Biochemist: Our target is a prevent-host-death family antitoxin from a type II toxin-antitoxin system of Alphaproteobacteria: MASETVYILQTYVQGRGKGLKAEPQVGCKDAEEARRKAERLAPLRLGVVAFSVSADTEMGDYDEQPTIIFKSGRLPPPFSDED

The starting design is an antibody Fv: VH: QVQLVQSGAEVKKPGASVKVSCKAFGYPFEDYTTHWVRQAPGQGLEWVGWIDALLGNINYAQKFQGRVTMTRDTSISTAYMELSRLRSDDTAVYYCARGPLDKDNGGGFDYWGQGTMVTVSS VL: DIQMTQSPSSVSASVGDRVTIACRASQSIESYLNWYQQRPGKAPQLLIYAASSLQSGVPSRFSGSGSGTDFTLTINSLQPEDFATYYCQQDYDTEYTFGGGTKLEIK

Folding the sequences together gives this model.
């Protein structure tokens, strides 16, 4: 079995009305890069989140729960503080 | 003092392209969106699209999709709009304007460039 | 896209008059509605944002009201500098649209 972790930066701007619009995801080399970029972007976006997802690439399955590295601002599920 | 200064008037033939520049002064260019709005002679205002200075993300009105390209150079706080395959009904004054990142904390286009006349004729 | 319809297309009025200009959206835009003034040969200037919020530096004789689909710009005690064209504009959607304009002319 092979396991792979991807590190993703996701940012949000204002969409329709009060809604959030996701911007294209940015792949990062590791958690430190994802955190650093998210921290730099936090004051310049409505929301940012850096997270990782681990997957078993041989079976095509992904861990359904992202691991949050850094988050700030307005975020949609599953990244929001409210469940 | 917040100011947007645009490039000078252009005369083009049908089928050509035009690139208009908009240089920002007196504000953190990367913290705002830059919008483009045009006005044909004697006509109303028409939104063309916007670009986010920080990441370069764009949003174009569907009417211009495929003909417009918006770019920016953050090192000189300048936004650009290029319109290709020009036709006579593209003759208009083209404005740039500053927009907010968060419409719920201040909306609308609060500062505008002086406008750039683009004339498309044979 | 969301269509914005302004009425009237033109209006004649005298200095001192009260003028109202209407703007209707083809669907609810909540309060995401802005008003601009454009004098001949000049760039537009923001008057009102969020339907009713007066932009800094704009005289208090200007006011905006409405929500949903029906909006009004009111100019109280018209001054000579108010003879211009007025545009509404929605920023509710990701594609913004303007109304067709209302030209305010001196009677």

How does it sit?

Structural biologist: The structures and binding changes here all come from computer prediction, not from experiment. Numbering is sequential along each chain. I label binder residues heavy or light, and unlabelled residues are the target's.

Heavy Asp31, Leu54 and Leu101 gather around the target's helical Leu44, while heavy Asp52 forms a salt bridge with Arg45. The third heavy loop reaches Gln14, Lys18 and Leu46, and the light chain holds the stretch from Gly15 to Gly17. Each variant is built on the best design so far, the baseline, and compared with it.

Biochemist: The first variant has valine in place of heavy Leu101, asparagine in place of heavy Asp102 and aspartate in place of light Tyr92. What happens?

Structural biologist: The original heavy residues rest on Leu44 and Leu46, respectively, and the tyrosine covers Arg16 and Gly17. This variant is expected to be a much weaker binder. It has no reliable pose, so lost nonpolar packing is only a possible reason.

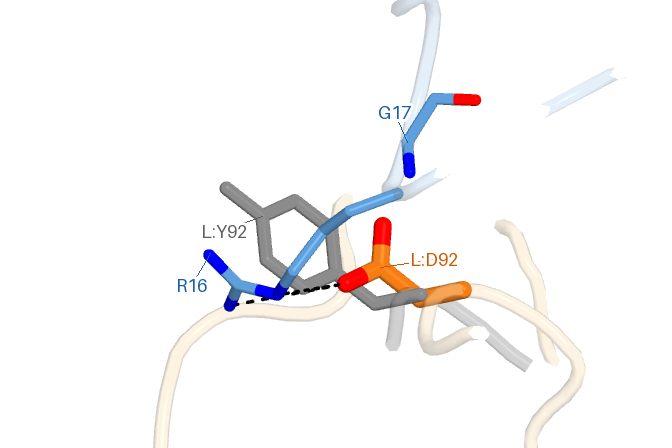
Aspartate in place of light Tyr92 near Arg16 and Gly17, with the old side chain gray, the new orange and target residues blue. Here and below, any dashes link polar atoms that lie close in one sampled model; the text counts only contacts that most of the models share.

Biochemist: What about tyrosine in place of heavy Leu54, which touches Leu41 and Leu44, again with asparagine in place of heavy Asp102?

Structural biologist: The pair is predicted to be very helpful and becomes the baseline. The tyrosine lies against Arg40 and Leu41, the asparagine grazes Gln14 and Leu46, and heavy Asp31 gains a salt bridge to Arg40. A broad ring may suit this arginine and leucine surface, though either mutation could contribute.

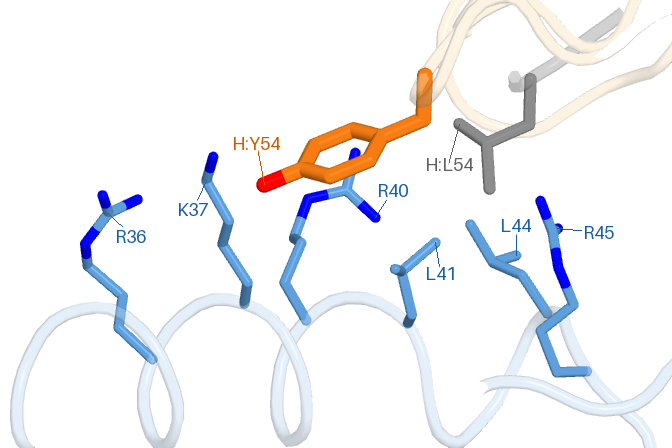
Tyrosine in place of heavy Leu54, with Arg40, Leu41 and Leu44.

Biochemist: Next come lysine in place of heavy Asp104 and tyrosine in place of heavy Asn105.

Structural biologist: The aspartate hydrogen-bonds to Gln14 and pairs with Lys18, while the asparagine has no stable partner. The result is expected to be a stronger binder, so both mutations carry forward. The lysine packs against Leu46 and the tyrosine skims Gln14 and Leu46. Heavy Lys103 loosens its hold on Gln14 as light Tyr32 and Asp91 engage it, so the gain may reflect a rearranged interface.

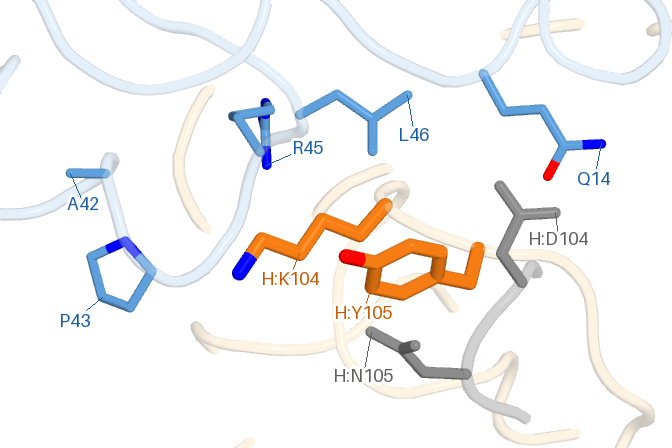
Lysine and tyrosine in place of heavy Asp104 and Asn105 near Gln14 and Leu46, with the old binder overlaid on the new pose.

Biochemist: And leucine in place of heavy Asp52, with asparagine in place of light Asp93?

Structural biologist: Those aspartates form salt bridges with Arg45 and Arg16, respectively. Replacing them is predicted to be very harmful. No dependable pose emerges, but neutral side chains plausibly leave those positive charges uncompensated.

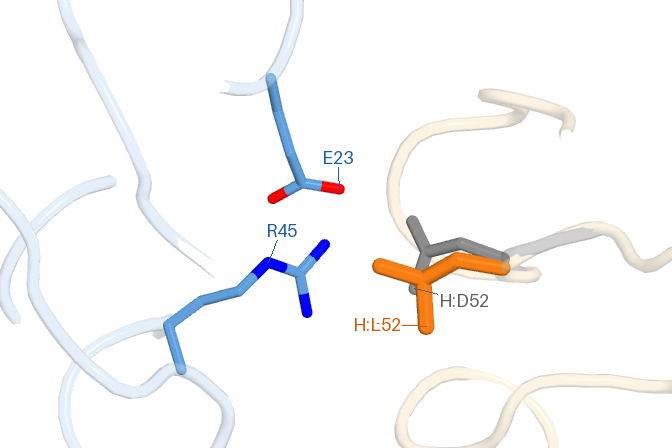
Leucine in place of heavy Asp52, overlaid on the earlier pose near Glu23 and Arg45.

Biochemist: Suppose we have histidine in place of heavy Trp50, tryptophan in place of heavy Tyr54 and glutamine in place of heavy Tyr105.

Structural biologist: Heavy Tyr54 sits on Arg40 and Leu41, while the other two only brush the target. This should be a much weaker binder, by prediction. Its placement is uncertain, so contacts cannot explain the loss.

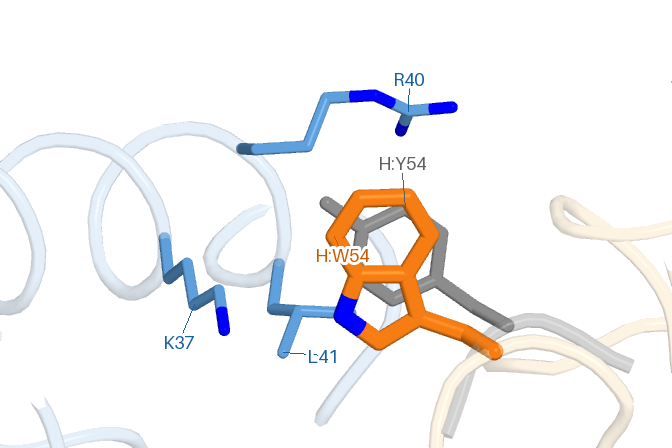
Tryptophan in place of heavy Tyr54, with Lys37, Arg40 and Leu41.

Biochemist: Heavy Lys104 and Tyr105 both lie by Leu46. What of glutamate in place of the lysine and leucine in place of the tyrosine?

Structural biologist: That is predicted to be harmless but no improvement, and the baseline stays. The glutamate makes only glancing contact, while the leucine settles against Gln14, Lys18 and Leu46. Packing gained at one position may offset packing lost at the other.

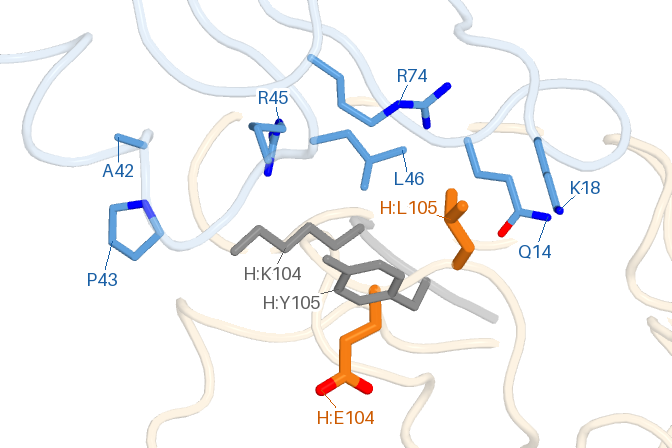
Glutamate and leucine in place of heavy Lys104 and Tyr105, with Gln14, Lys18 and Leu46.

Biochemist: How about arginine in place of heavy Asn57, which hydrogen-bonds to Glu23, and valine in place of heavy Lys103, which grazes Gln14?

Structural biologist: A much weaker binder is expected. The arginine lies along Glu23 and bonds to the Pro24 backbone, without a salt bridge. The valine meets Leu44 and Arg45 and makes a backbone bond with Pro43. Meanwhile light Gln27 and Tyr32 lose their bonds to Arg16 and Gly17, which may outweigh the new contacts.

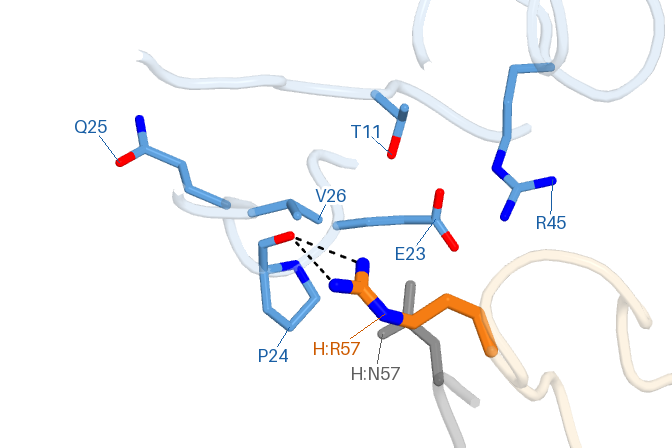
Arginine in place of heavy Asn57, with Glu23 and Pro24.

Biochemist: Take asparagine in place of heavy Tyr105 and lysine in place of light Tyr32.

Structural biologist: The heavy tyrosine touches lightly, but the light one packs against Gln14 and Gly17 and bonds to the Gly17 backbone. These mutations are predicted to be very harmful. Neither new residue finds a steady partner, and heavy Lys103 ends up near Arg45. Lost ring packing and charge repulsion could both matter.

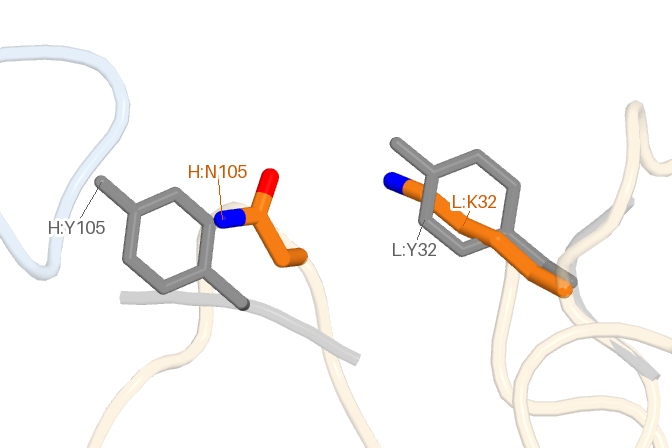
Lysine in place of light Tyr32 and asparagine in place of heavy Tyr105, with the old binder overlaid on the new pose and no target residue close enough to draw.

Biochemist: What follows from proline in place of light Gln27 and leucine in place of light Tyr92?

Structural biologist: The glutamine hydrogen-bonds to Arg16, and the tyrosine covers Arg16 while bonding backbone to backbone with Gly17. The variant is expected to be a far weaker binder. No trustworthy pose results, though disturbing the surroundings of Arg16 is a plausible cause.

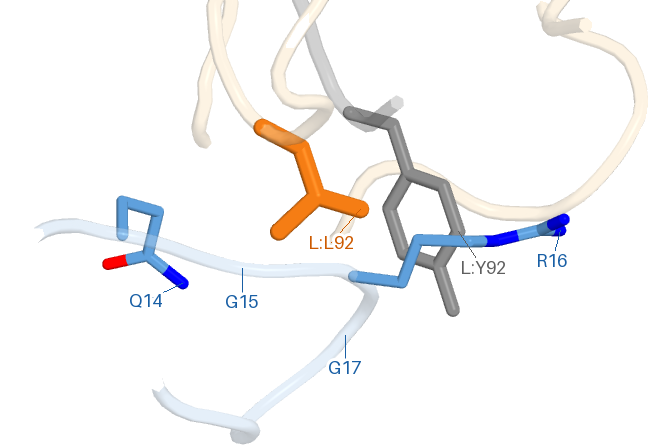
Leucine in place of light Tyr92, with the target's Gln14 through Gly17.

Biochemist: Now consider leucine in place of heavy Tyr54, on Arg40 and Leu41, and glutamate in place of heavy Lys104, on Leu46.

Structural biologist: Together they are predicted to be very harmful. The leucine keeps Leu41 but loses Arg40, and the glutamate only skims Gln14 and Lys18. That glutamate is tolerated alongside heavy Leu105, so I suspect the missing ring, though the comparison is imperfect.

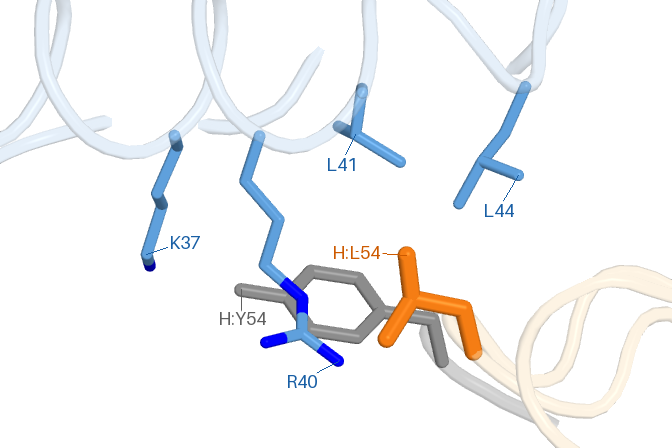
Leucine in place of heavy Tyr54, with Arg40 and Leu41.

Biochemist: And isoleucine in place of heavy Tyr54, aspartate in place of heavy Asn102 and asparagine in place of light Thr94?

Structural biologist: In the baseline, the tyrosine lies on the helix, the asparagine bonds to the Pro43 backbone and touches Leu44, and the threonine rests on Gly15. This is expected to be a much weaker binder. With no settled pose, the loss cannot be assigned to any one mutation.

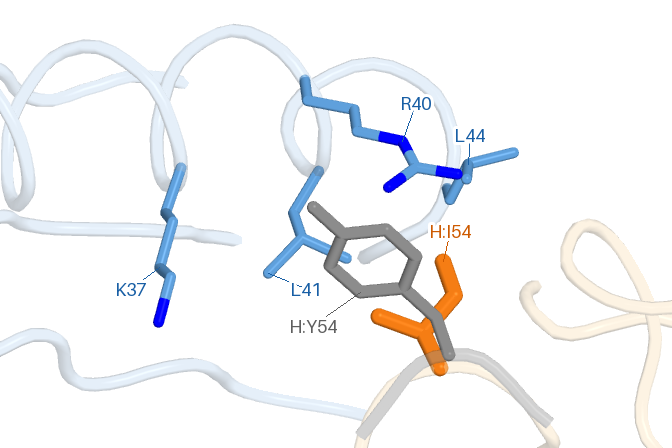
Isoleucine in place of heavy Tyr54, with Arg40, Leu41 and Leu44.

Biochemist: What about aspartate in place of heavy Gly106, whose backbone bonds to Gln14, and isoleucine in place of light Tyr32, on Gln14 and Gly17?

Structural biologist: The combination is predicted to be harmful. The aspartate has no lasting contact, and the isoleucine keeps only the packing against Gly17. A looser hold on Gln14 from both chains may be responsible.

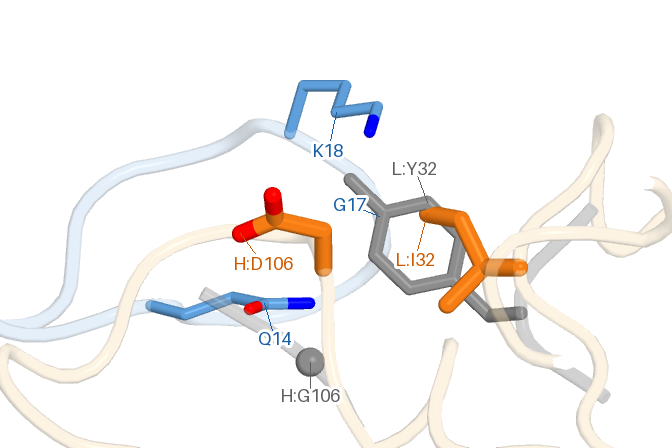
Isoleucine in place of light Tyr32 and aspartate in place of heavy Gly106, with Gln14, Gly17 and Lys18.

Biochemist: Another variant has asparagine in place of heavy Trp50, lysine in place of light Asp91 and glutamate in place of light Tyr92.

Structural biologist: The tryptophan brushes Glu23, the aspartate's backbone bonds to Gln14, and the tyrosine holds Arg16 and Gly17. The set is predicted to be harmless, with no gain, so the baseline stands. Of the new residues only the glutamate reaches the target, grazing Arg16. Heavy Lys103 now packs against Leu44 and Arg45, and heavy Tyr105 against Gln14, perhaps compensating for the light chain's losses.

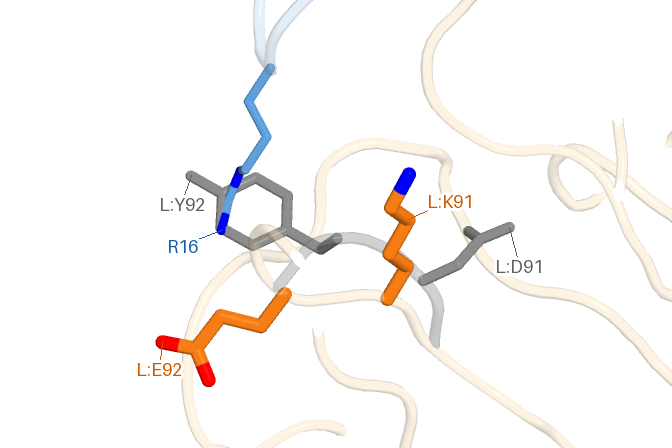
Lysine and glutamate in place of light Asp91 and Tyr92 near Arg16, with the old binder overlaid on the new pose.

Biochemist: How do tyrosine in place of heavy Asp52, methionine in place of heavy Tyr105 and tryptophan in place of light Glu30 fare?

Structural biologist: The aspartate pairs with Arg45, the tyrosine skims Gln14 and Leu46, and the glutamate just reaches Lys18. A far weaker binder is expected, with no convincing pose. Losing the salt bridge is a candidate cause, as is the added bulk.

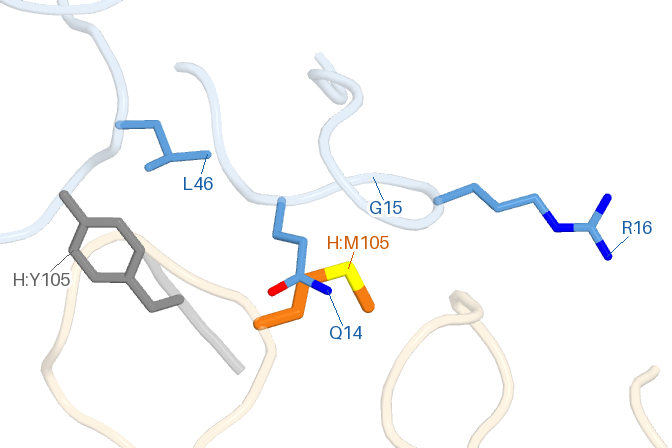
Methionine in place of heavy Tyr105, overlaid on the earlier pose near Gln14 and Leu46.

Biochemist: What of phenylalanine in place of heavy Asn57, the partner of Glu23, and leucine in place of light Tyr92, on Arg16 and Gly17?

Structural biologist: They are predicted to be very harmful. The phenylalanine spreads over Glu23, Pro24 and Val26 but cannot supply the hydrogen bond. The leucine hardly reaches Gly15 and Arg16, and light Tyr32 lets go of Gly17. The new nonpolar contact apparently fails to repay those losses.

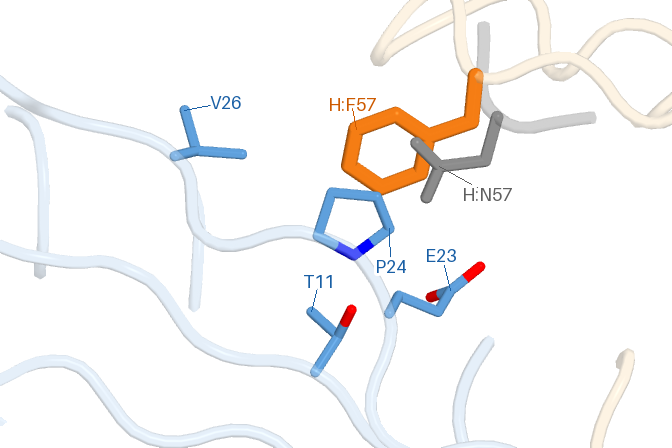
Phenylalanine in place of heavy Asn57, with Glu23, Pro24 and Val26.

Biochemist: Suppose phenylalanine goes in place of both heavy Leu101 and heavy Tyr105, with aspartate in place of light Tyr32.

Structural biologist: The heavy pair make only faint contacts, while the light tyrosine lies on Gln14 and Gly17. This variant is expected to be a much weaker binder. Heavy Phe101 packs against Leu44 and Arg45, heavy Phe105 has no steady partner, and the aspartate bonds to Gln14. That small polar group may be a poor substitute for a ring.

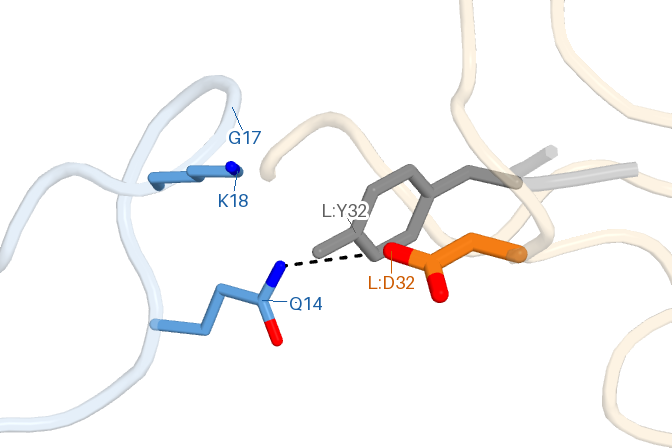
Aspartate in place of light Tyr32, with Gln14, Gly17 and Lys18.

Biochemist: And threonine in place of light Gln27, bonded to Arg16, with asparagine in place of light Tyr32, bonded to Gly17?

Structural biologist: That pair is predicted to be harmful. The threonine merely brushes Arg16 and the asparagine Gln14, while light Asp91 loses its backbone bond. Both side chains may be too short to preserve the contacts.

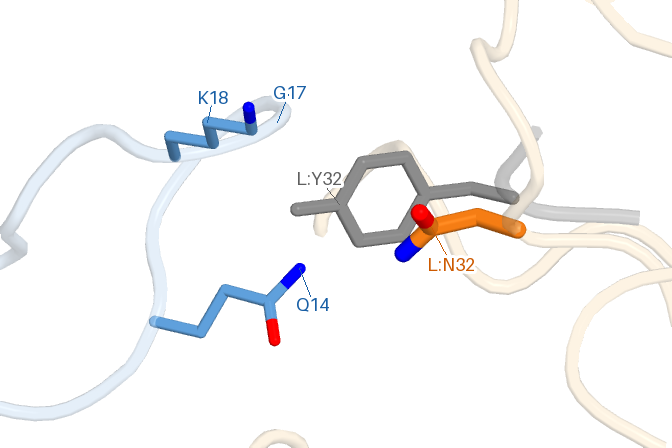
Asparagine in place of light Tyr32, with Gln14, Gly17 and Lys18.

Biochemist: What about isoleucine in place of heavy Pro100, aspartate in place of heavy Lys104 and phenylalanine in place of light Tyr32?

Structural biologist: The proline has no stable contact, the lysine rests on Leu46, and the tyrosine holds Gln14 and Gly17. The variant is expected to be a stronger binder and becomes the baseline. The aspartate keeps Leu46 and adds a salt bridge to Arg74. The phenylalanine covers Gln14, Gly17 and Lys18, suggesting that the hydroxyl is dispensable. The isoleucine has no steady contact either, but might reshape the loop, since heavy Leu101 now reaches Val13. Their contributions cannot be separated.

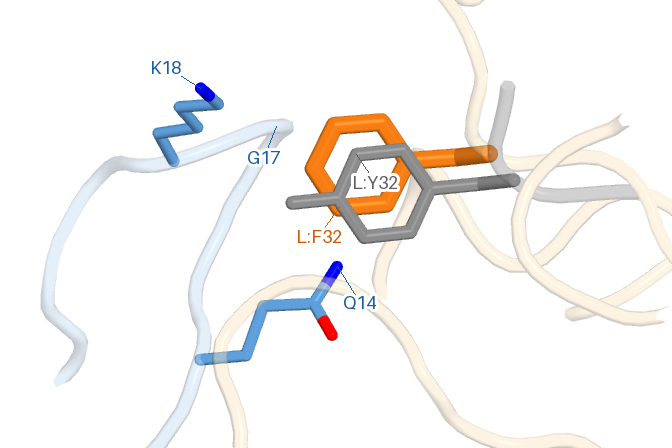
Phenylalanine in place of light Tyr32, with Gln14, Gly17 and Lys18.

Biochemist: Which design is best overall?

Structural biologist: That one, which is expected to be a much stronger binder than the start. It carries heavy Tyr54, Ile100, Asn102 and Tyr105, plus light Phe32, with heavy Asp104 back as it began: VH: QVQLVQSGAEVKKPGASVKVSCKAFGYPFEDYTTHWVRQAPGQGLEWVGWIDAYLGNINYAQKFQGRVTMTRDTSISTAYMELSRLRSDDTAVYYCARGILNKDYGGGFDYWGQGTMVTVSS VL: DIQMTQSPSSVSASVGDRVTIACRASQSIESFLNWYQQRPGKAPQLLIYAASSLQSGVPSRFSGSGSGTDFTLTINSLQPEDFATYYCQQDYDTEYTFGGGTKLEIK

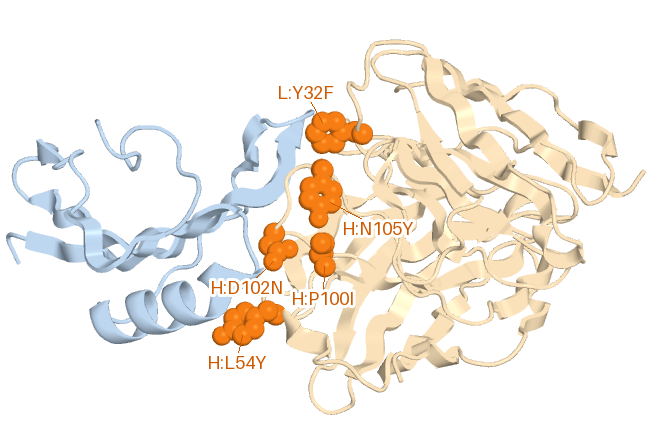
The whole final complex, with the target pale blue, the binder pale orange and side chains that differ from the start as orange spheres.

Biochemist: So what does this target want from a binder?

Structural biologist: The predictions favor acidic side chains facing its arginines: heavy Glu30 and Asp31 at Arg40, heavy Asp52 at Arg45, heavy Asp104 at Arg74 and light Asp93 at Arg16. They also favor aromatic rings, with heavy Tyr54 on Arg40 and Leu41, and light Phe32 and Tyr92 around Gly17, where the target's lack of a side chain probably lets rings approach closely. Amides supply hydrogen bonds, from heavy Asn57 to Glu23, heavy Asn102 to the Pro43 backbone and light Gln27 to Arg16.

Because the mutations come in groups, each preference is an inference. Heavy positions 104 and 105 accept several chemistries, and even light Tyr92 is replaceable in one combination. The predictions argue against replacing heavy Asp52 or Tyr54, putting bulky residues at heavy position 57, or removing the ring at light position 32. New heavy chain contacts seldom make up for loosening the light chain's hold on the target's Gln14 to Gly17.